# Fitting a minibinder to an ASCH domain, swap by swap

A lone tryptophan sits in a loop among several arginines on our target, an ASCH domain-containing protein from Planctomycetota. The site around it also takes in the chain's hydrophobic opening residues.

The target sequence, possibly one domain of a larger protein: MLLMKKAFFEAIRSGRKTVTLRCWRHQRVAPGQVHTVPGLGKVRIESVEAVRLSSVTDADAAADGFRSVAELRKALKKMYPSLRRAGGRGQVYAVRFTFLDKTAPKAKSRRPKSP

The starting minibinder, 64 residues long: QLKKKDKSQFEILWNIYQKEGKKFLKKIAEDLDKPEVYKLIKKKGGILTRKDLKEIYKKYILYQ

Structure prediction before any mutation:
């Protein structure tokens, strides 16, 4: 299971968001695993890389759904006081994933209302 | 706006917790990996009220 903000669901469905950065004390997911994102669907983990916060690029930030690495770092430091204390040497996991349920036919999203 | 979307996501989390119990709280705590969340769950003996889970949601899940 991976928790994702609902605000990122459209970016995940469209393939614009393929990365989530996690400040875990230990690696908690592995390549090849399938996880449920509550409220969205399933993702497959493609890679997990432990990186220093200072090594995160603008490309990583864009793939995580941020405008810039500066915005991403600011958000991570708000959420994780340990990163605020560690600064650029703080470690995060760059989790790359593929959204699996995008292969559902678009007709399913337009099917007649059941409820 | 975000509150409406977050209420919908919260209801999903609450329903899963009702079905899975402590196993789901462990999954939440592990995904968040925050000492405060582990401490709260431990203090509550793994039995969270709707208010308890909503506080975790607002502070740690919604704001991500």
């Amino acid at each position: 299971m991976l928790l994702m903000k609902k605000a990122f669901f459209e970016a995940i469905r469209s393939g614009r968001k393929t990365v989530t950065l996690r400040c875990w004390r230990h690696q908690r997911v592995a390549p090849g695993q399938v996880h449920t994102v509550p409220g969205l669907g399933k993702v497959r983990i493609e890679s997990v890389e432990a990186v220093r916060l200072s090594s995160v690029t603008d490309a990583d930030a864009a793939a995580d759904g941020f405008r810039s690495v500066a915005e991403l770092r600011k958000a991570l430091k708000k959420m994780y006081p340990s990163l605020r204390r560690a600064g650029g040497r703080g470690q995060v996991y760059a989790v790359r994933f593929t959204f699996l349920d995008k292969t559902a036919p678009k007709a399913k999203s337009r099917r007649p209302k059941s409820p | 706006q975000l509150k409406k979307k977050d209420k919908s996501q919260f209801e999903i989390l609450w329903n899963i917790y009702q079905k899975e119990g402590k196993k789901f709280l462990k999954k939440i705590a592990e995904d968040l990996d925050k000492p405060e969340v582990y401490k709260l769950i431990k203090k509550k003996g793994g039995i969270l009220t709707r208010k308890d889970l909503k506080e975790i949601y607002k502070k740690y899940i919604l704001y991500q």

Every structure and outcome here is a computer prediction, and none was measured in a lab. Each mutant carries one or more binder swaps and is compared with the parent, the best design so far.

## 1. K34→R

Problem: What does K34→R do in a binder loop?

Solution: The mutant ranks better and becomes the parent. Arginine keeps lysine's hydrogen bond to the backbone of target M79 and also rests against target Y80. Its flat, charged tip may suit that aromatic neighbor.

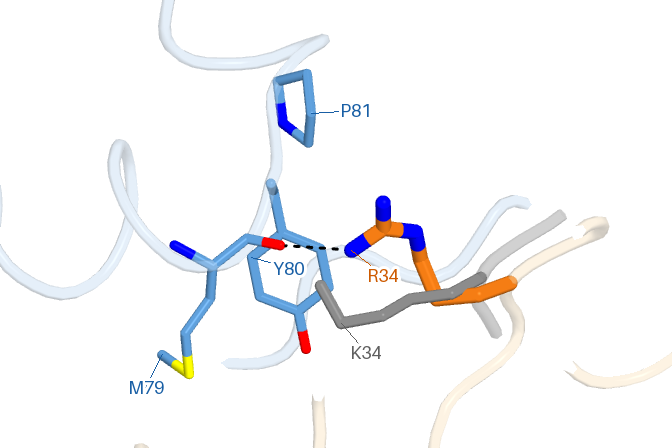
K34→R beside target M79, Y80 and P81, with the old side chain gray, the new one orange and target residues blue. Only one of the repeated predictions is pictured each time, with dashes for its possible hydrogen bonds; some don't hold up in repeat predictions, and the text doesn't count them.

## 2. R34→F and Y63→P

Problem: What about R34→F together with Y63→P in helix 4?

Solution: The modelled interaction gets weaker. F34 touches target M79 and Y80 but loses the hydrogen bond, while P63 gives up most of tyrosine's contact with target K78 and M79. Either swap could be responsible.

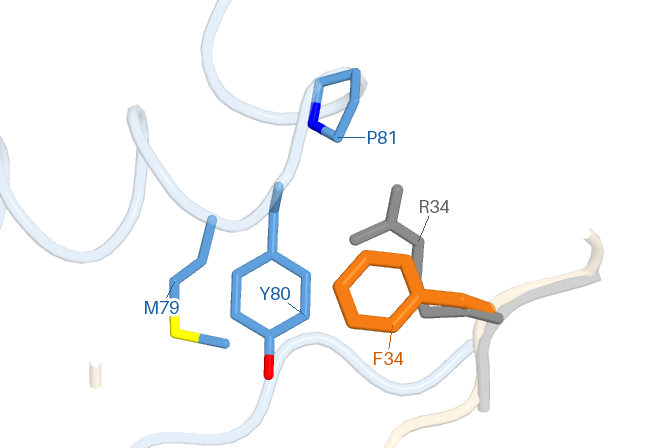
R34→F near target M79, Y80 and P81.

## 3. D31→E and L32→F

Problem: How does helix 2 take D31→E with L32→F?

Solution: This pair ranks far worse. E31 retains the salt bridge to target R22, but aspartate's hydrogen bonds to target L3 and W24 disappear. F32 only grazes target L3, where leucine sat snugly.

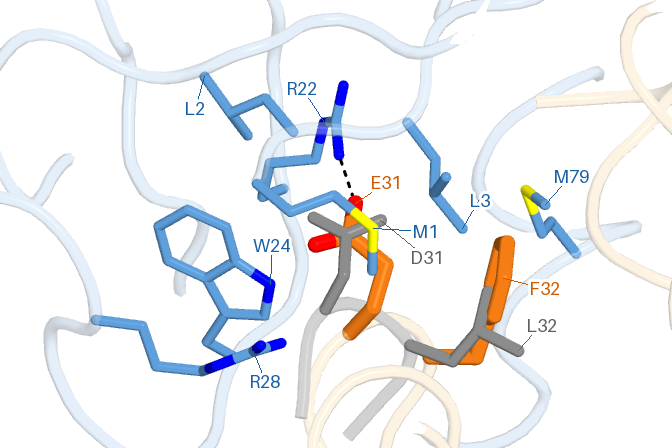
D31→E and L32→F with target L3, R22 and W24.

## 4. L32→F

Problem: What does L32→F do alone?

Solution: It also ranks far worse. Both side chains touch target L3, and the lost contact between binder Q9 and target K6 hardly explains so large a drop. The ring may simply fit poorly.

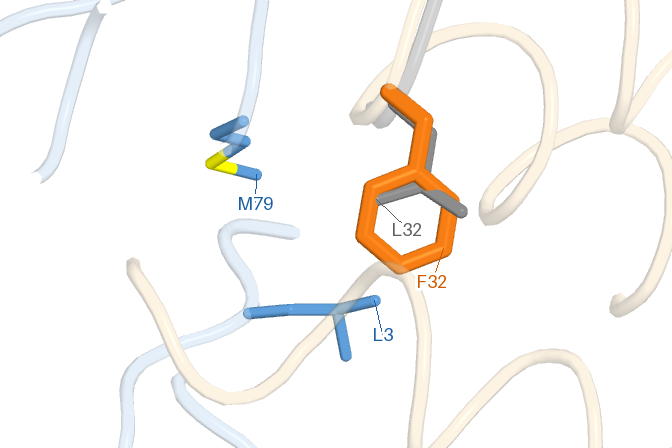
L32→F beside target L3 and M79.

## 5. D33→W

Problem: How does D33→W fare in the loop after helix 2?

Solution: The predicted interaction gets much weaker. Tryptophan lies against target W24 and R25 but forfeits aspartate's salt bridges to target R25 and R28, along with its hydrogen bond to the R25 backbone. These arginines appear to favor an acidic partner.

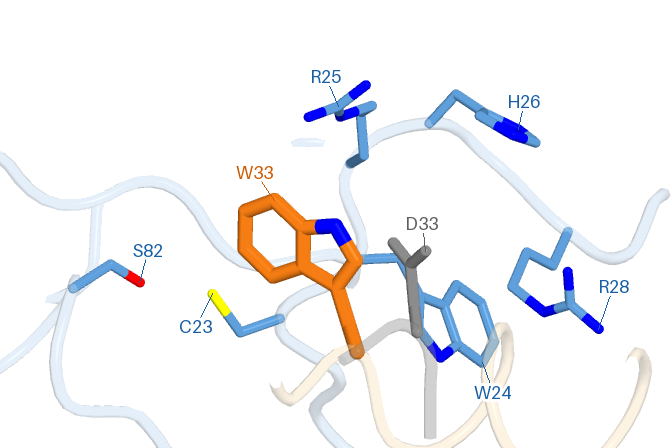
D33→W among target W24, R25 and R28.

## 6. I28→V

Problem: Does I28→V in helix 2 make a difference?

Solution: The ranking is about level, so the parent stays. The smaller valine still reaches target L3 and also meets target M1, apparently preserving the hydrophobic fit.

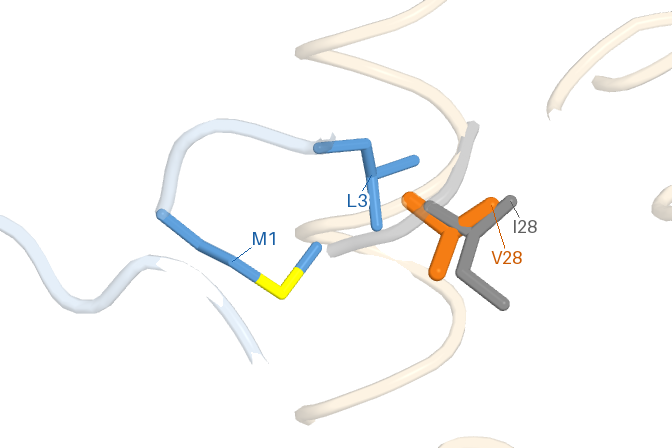
I28→V with target M1 and L3.

## 7. Y63→F

Problem: What follows when Y63→F removes a hydroxyl from helix 4?

Solution: The ranking hardly moves, and the swap is not kept. Tyrosine leans on target K78 and M79, whereas phenylalanine only brushes K78, suggesting that tyrosine's contacts contribute little.

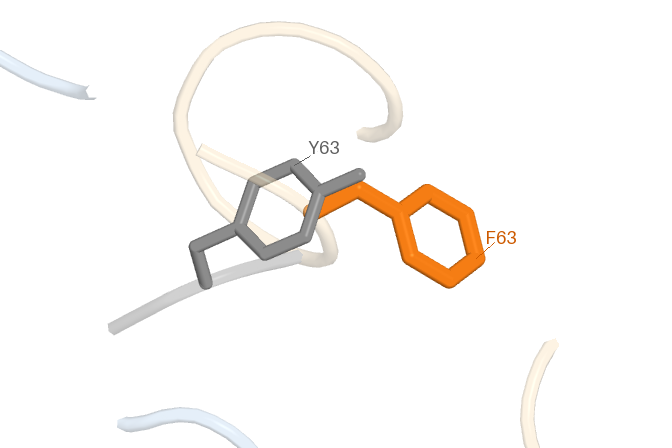
Y63→F, with the old binder laid onto the new pose and no target residue near enough to draw.

## 8. D33→E

Problem: What if D33→E lengthens the loop's acid?

Solution: The mutant ranks worse. The salt bridges to target R25 and R28 survive, but the hydrogen bond to the R25 backbone does not. Aspartate's shorter reach seems to matter alongside its charge.

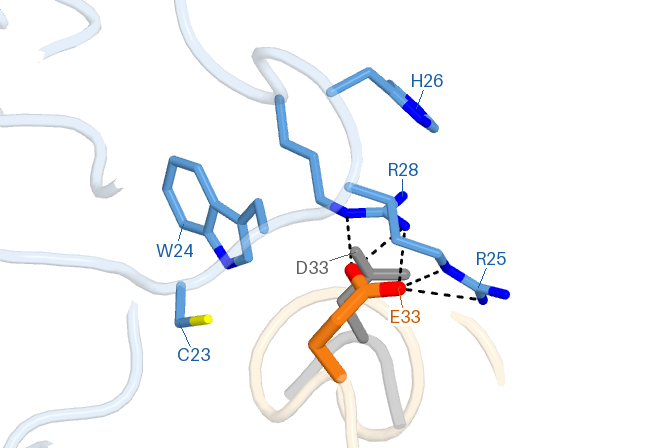
D33→E near target W24, R25 and R28.

## 9. K27→W

Problem: How does helix 2 respond to K27→W?

Solution: The modelled interaction weakens sharply. Lysine touches target M1, while tryptophan bonds to its backbone and spreads over target L2 and L3 as well. Meanwhile, binder D31 loses touch with target L2, and binder R34 with target Y80, so the ring may displace useful contacts.

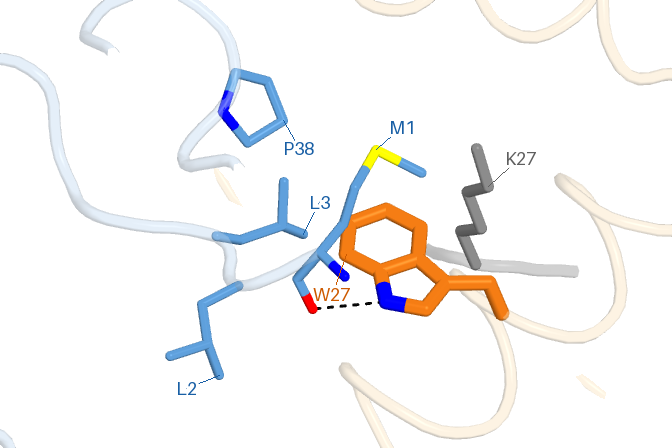
K27→W with target M1, L2, L3 and P38.

## 10. Q9→E and D31→Y

Problem: What comes of Q9→E in helix 1 plus D31→Y?

Solution: The result ranks far worse. The binder can no longer be placed reliably, so its new contacts are unknown. Removing the acid that pairs with target R22 is one possible cause, but Q9's hydrogen bonds to the backbone of target M4 and K6 are also at stake.

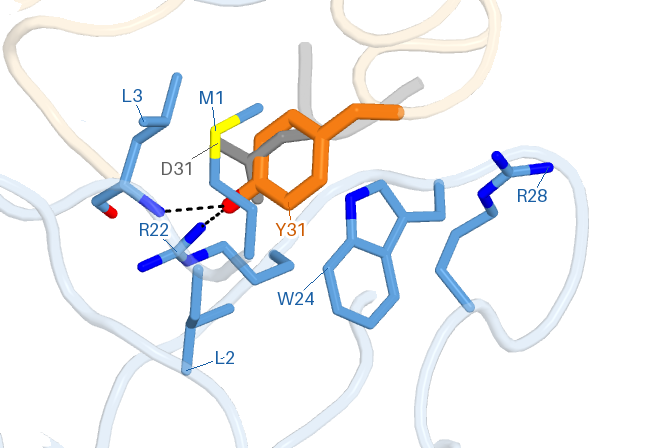
D31→Y with target L3, R22 and W24.

## 11. L13→Q

Problem: How does the polar swap L13→Q play out in helix 1?

Solution: It ranks worse. Both residues touch target P38, so the contacts leave this unexplained. Proline's nonpolar ring may prefer leucine.

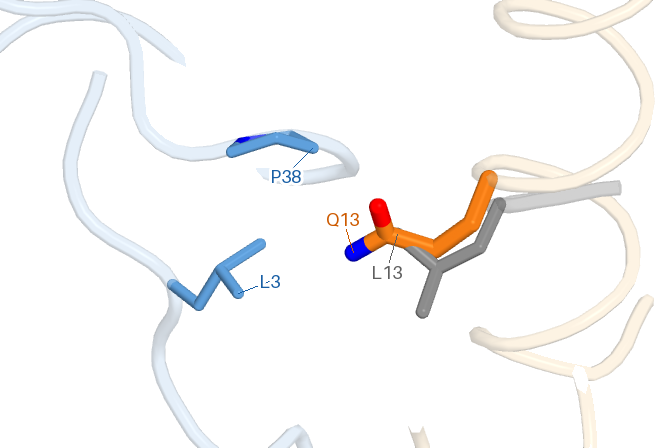
L13→Q beside target L3 and P38.

## 12. I12→Q and R34→W

Problem: What happens with I12→Q in helix 1 and R34→W in the loop?

Solution: Predicted binding gets much weaker. Q12 trades isoleucine's packing against target G39 for a hydrogen bond to its backbone. W34 covers target M79, Y80 and P81 but, like F34, lacks the bond to the M79 backbone. The swaps' effects cannot be separated.

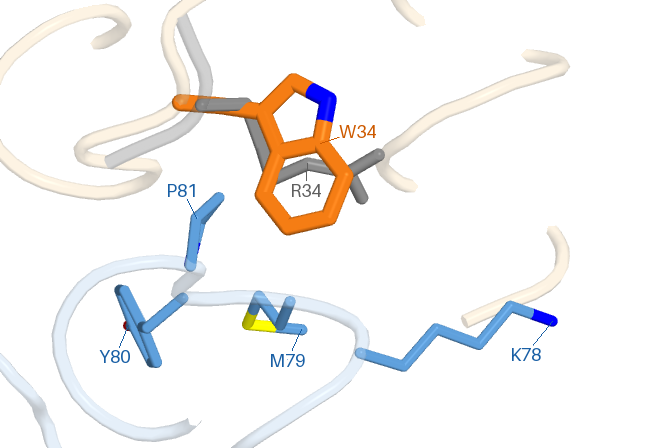
R34→W near target M79, Y80 and P81, with the old binder laid onto the new pose.

## 13. L32→F and Y63→N

Problem: How does L32→F behave alongside Y63→N?

Solution: This mutant ranks far worse, and its position on the target is too uncertain to read contacts from. L32→F already causes a large drop alone, so the role of N63 is unclear.

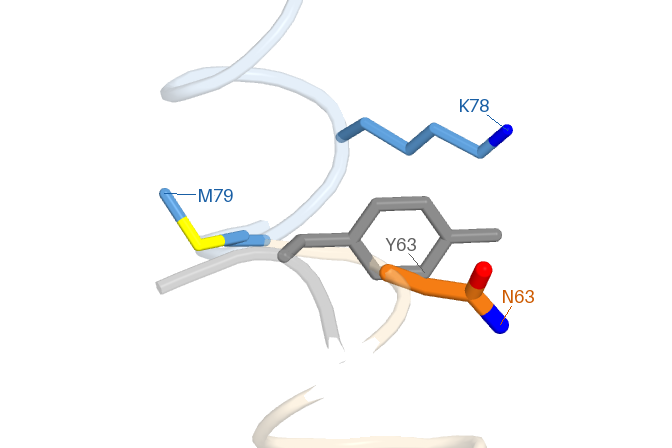
Y63→N near target K78 and M79, with the mutant laid onto the parent's pose.

## 14. Q9→H and Y63→H

Problem: What do Q9→H and Y63→H do in helices 1 and 4?

Solution: The modelled interaction gets much stronger, making this the new parent. H9 gives up glutamine's bonds to the backbone of target M4 and K6, stays against K6, meets target F9 and bonds to the backbone of target P38. H63 keeps contact with target M79, and binder Q64 now touches target M4 and M79. A ring that both packs and hydrogen-bonds may suit position 9, though neither swap can be credited alone.

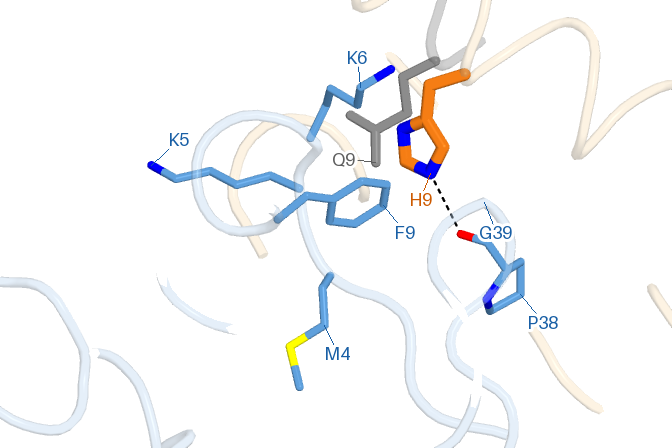
Q9→H among target M4, K6, F9 and P38.

## 15. D33→E

Problem: Does D33→E act differently in this parent?

Solution: Here it ranks far worse. Glutamate again misses the backbone of target R25 and now loses that salt bridge too, while keeping the one to target R28. Length again looks important.

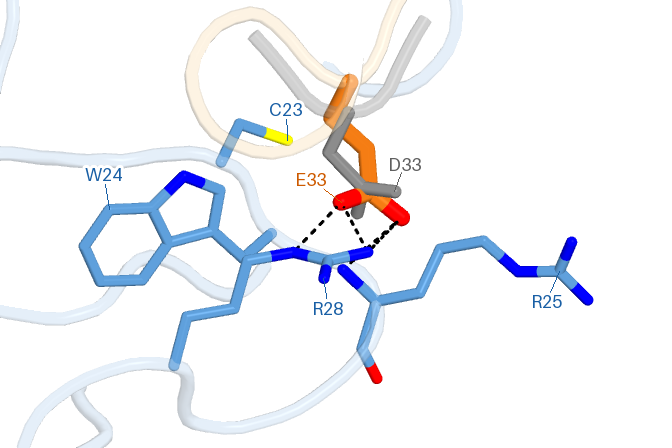
D33→E beside target W24, R25 and R28.

## 16. D31→W and Y38→Q

Problem: What about D31→W with Y38→Q in helix 3?

Solution: The pair ranks far worse, and no dependable arrangement of the complex emerges. In the parent, Y38 only skims target R25 and R28, while D31 engages target L2, L3, R22 and W24. That makes D31→W the likelier cause, though it is not tested alone.

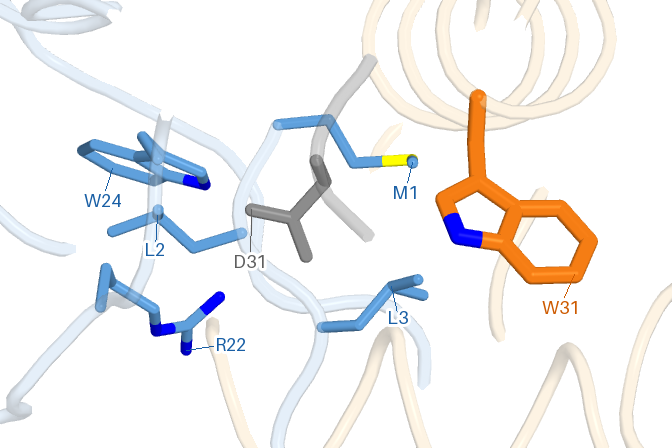
D31→W near target L3, R22 and W24, with the mutant laid onto the parent's pose.

## 17. S8→W

Problem: What does the bulk of S8→W do in helix 1?

Solution: The ranking is essentially unchanged, and the parent stays. Serine scarcely reaches target K6, whereas tryptophan lies against target K6, F9 and G39. The added contact brings no clear predicted gain.

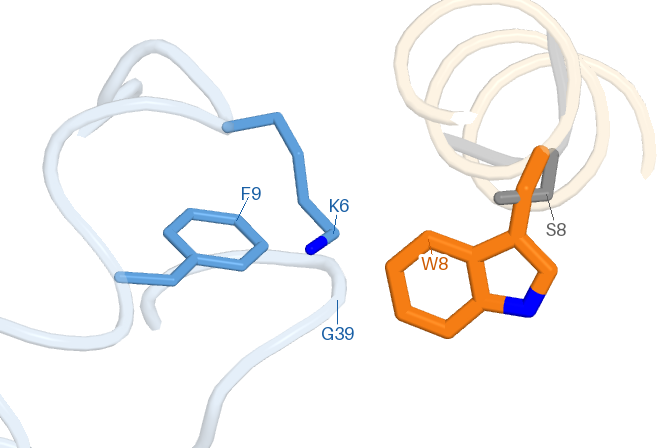
S8→W with target K6, F9 and G39.

## What this target wants

The best design is mutant 14, which carries Q9→H, K34→R and Y63→H. It ranks far better than the start, and its interface is predicted with confidence.

Its sequence: QLKKKDKSHFEILWNIYQKEGKKFLKKIAEDLDRPEVYKLIKKKGGILTRKDLKEIYKKYILHQ

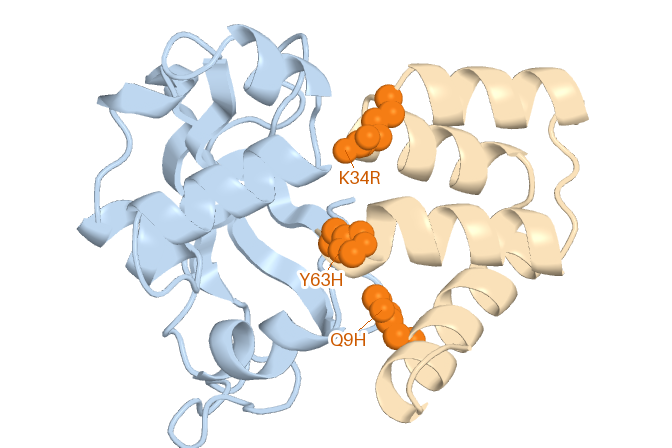
The final complex, with the target pale blue, the binder pale orange and side chains that differ from the start as orange spheres.

The predictions favor short acids at binder positions 31 and 33. D31 pairs with target R22 and D33 with target R25 and R28, and each also bonds to the target's backbone. The case is firmer for D33, since D31 only changes alongside other swaps.

Around target L3 and P38, the predictions favor aliphatic side chains: leucine at binder positions 13 and 32, and isoleucine or valine at 28. They prefer arginine at 34, reaching the backbone of target M79, and histidines at 9 and 63, taken as a pair.

By the same predictions, the things to avoid are large rings at binder positions 27, 32 and 33, and probably at 31 and 34, as well as a longer acid at 33 or glutamine at 13. Covering more of this target is not enough to make a design rank better.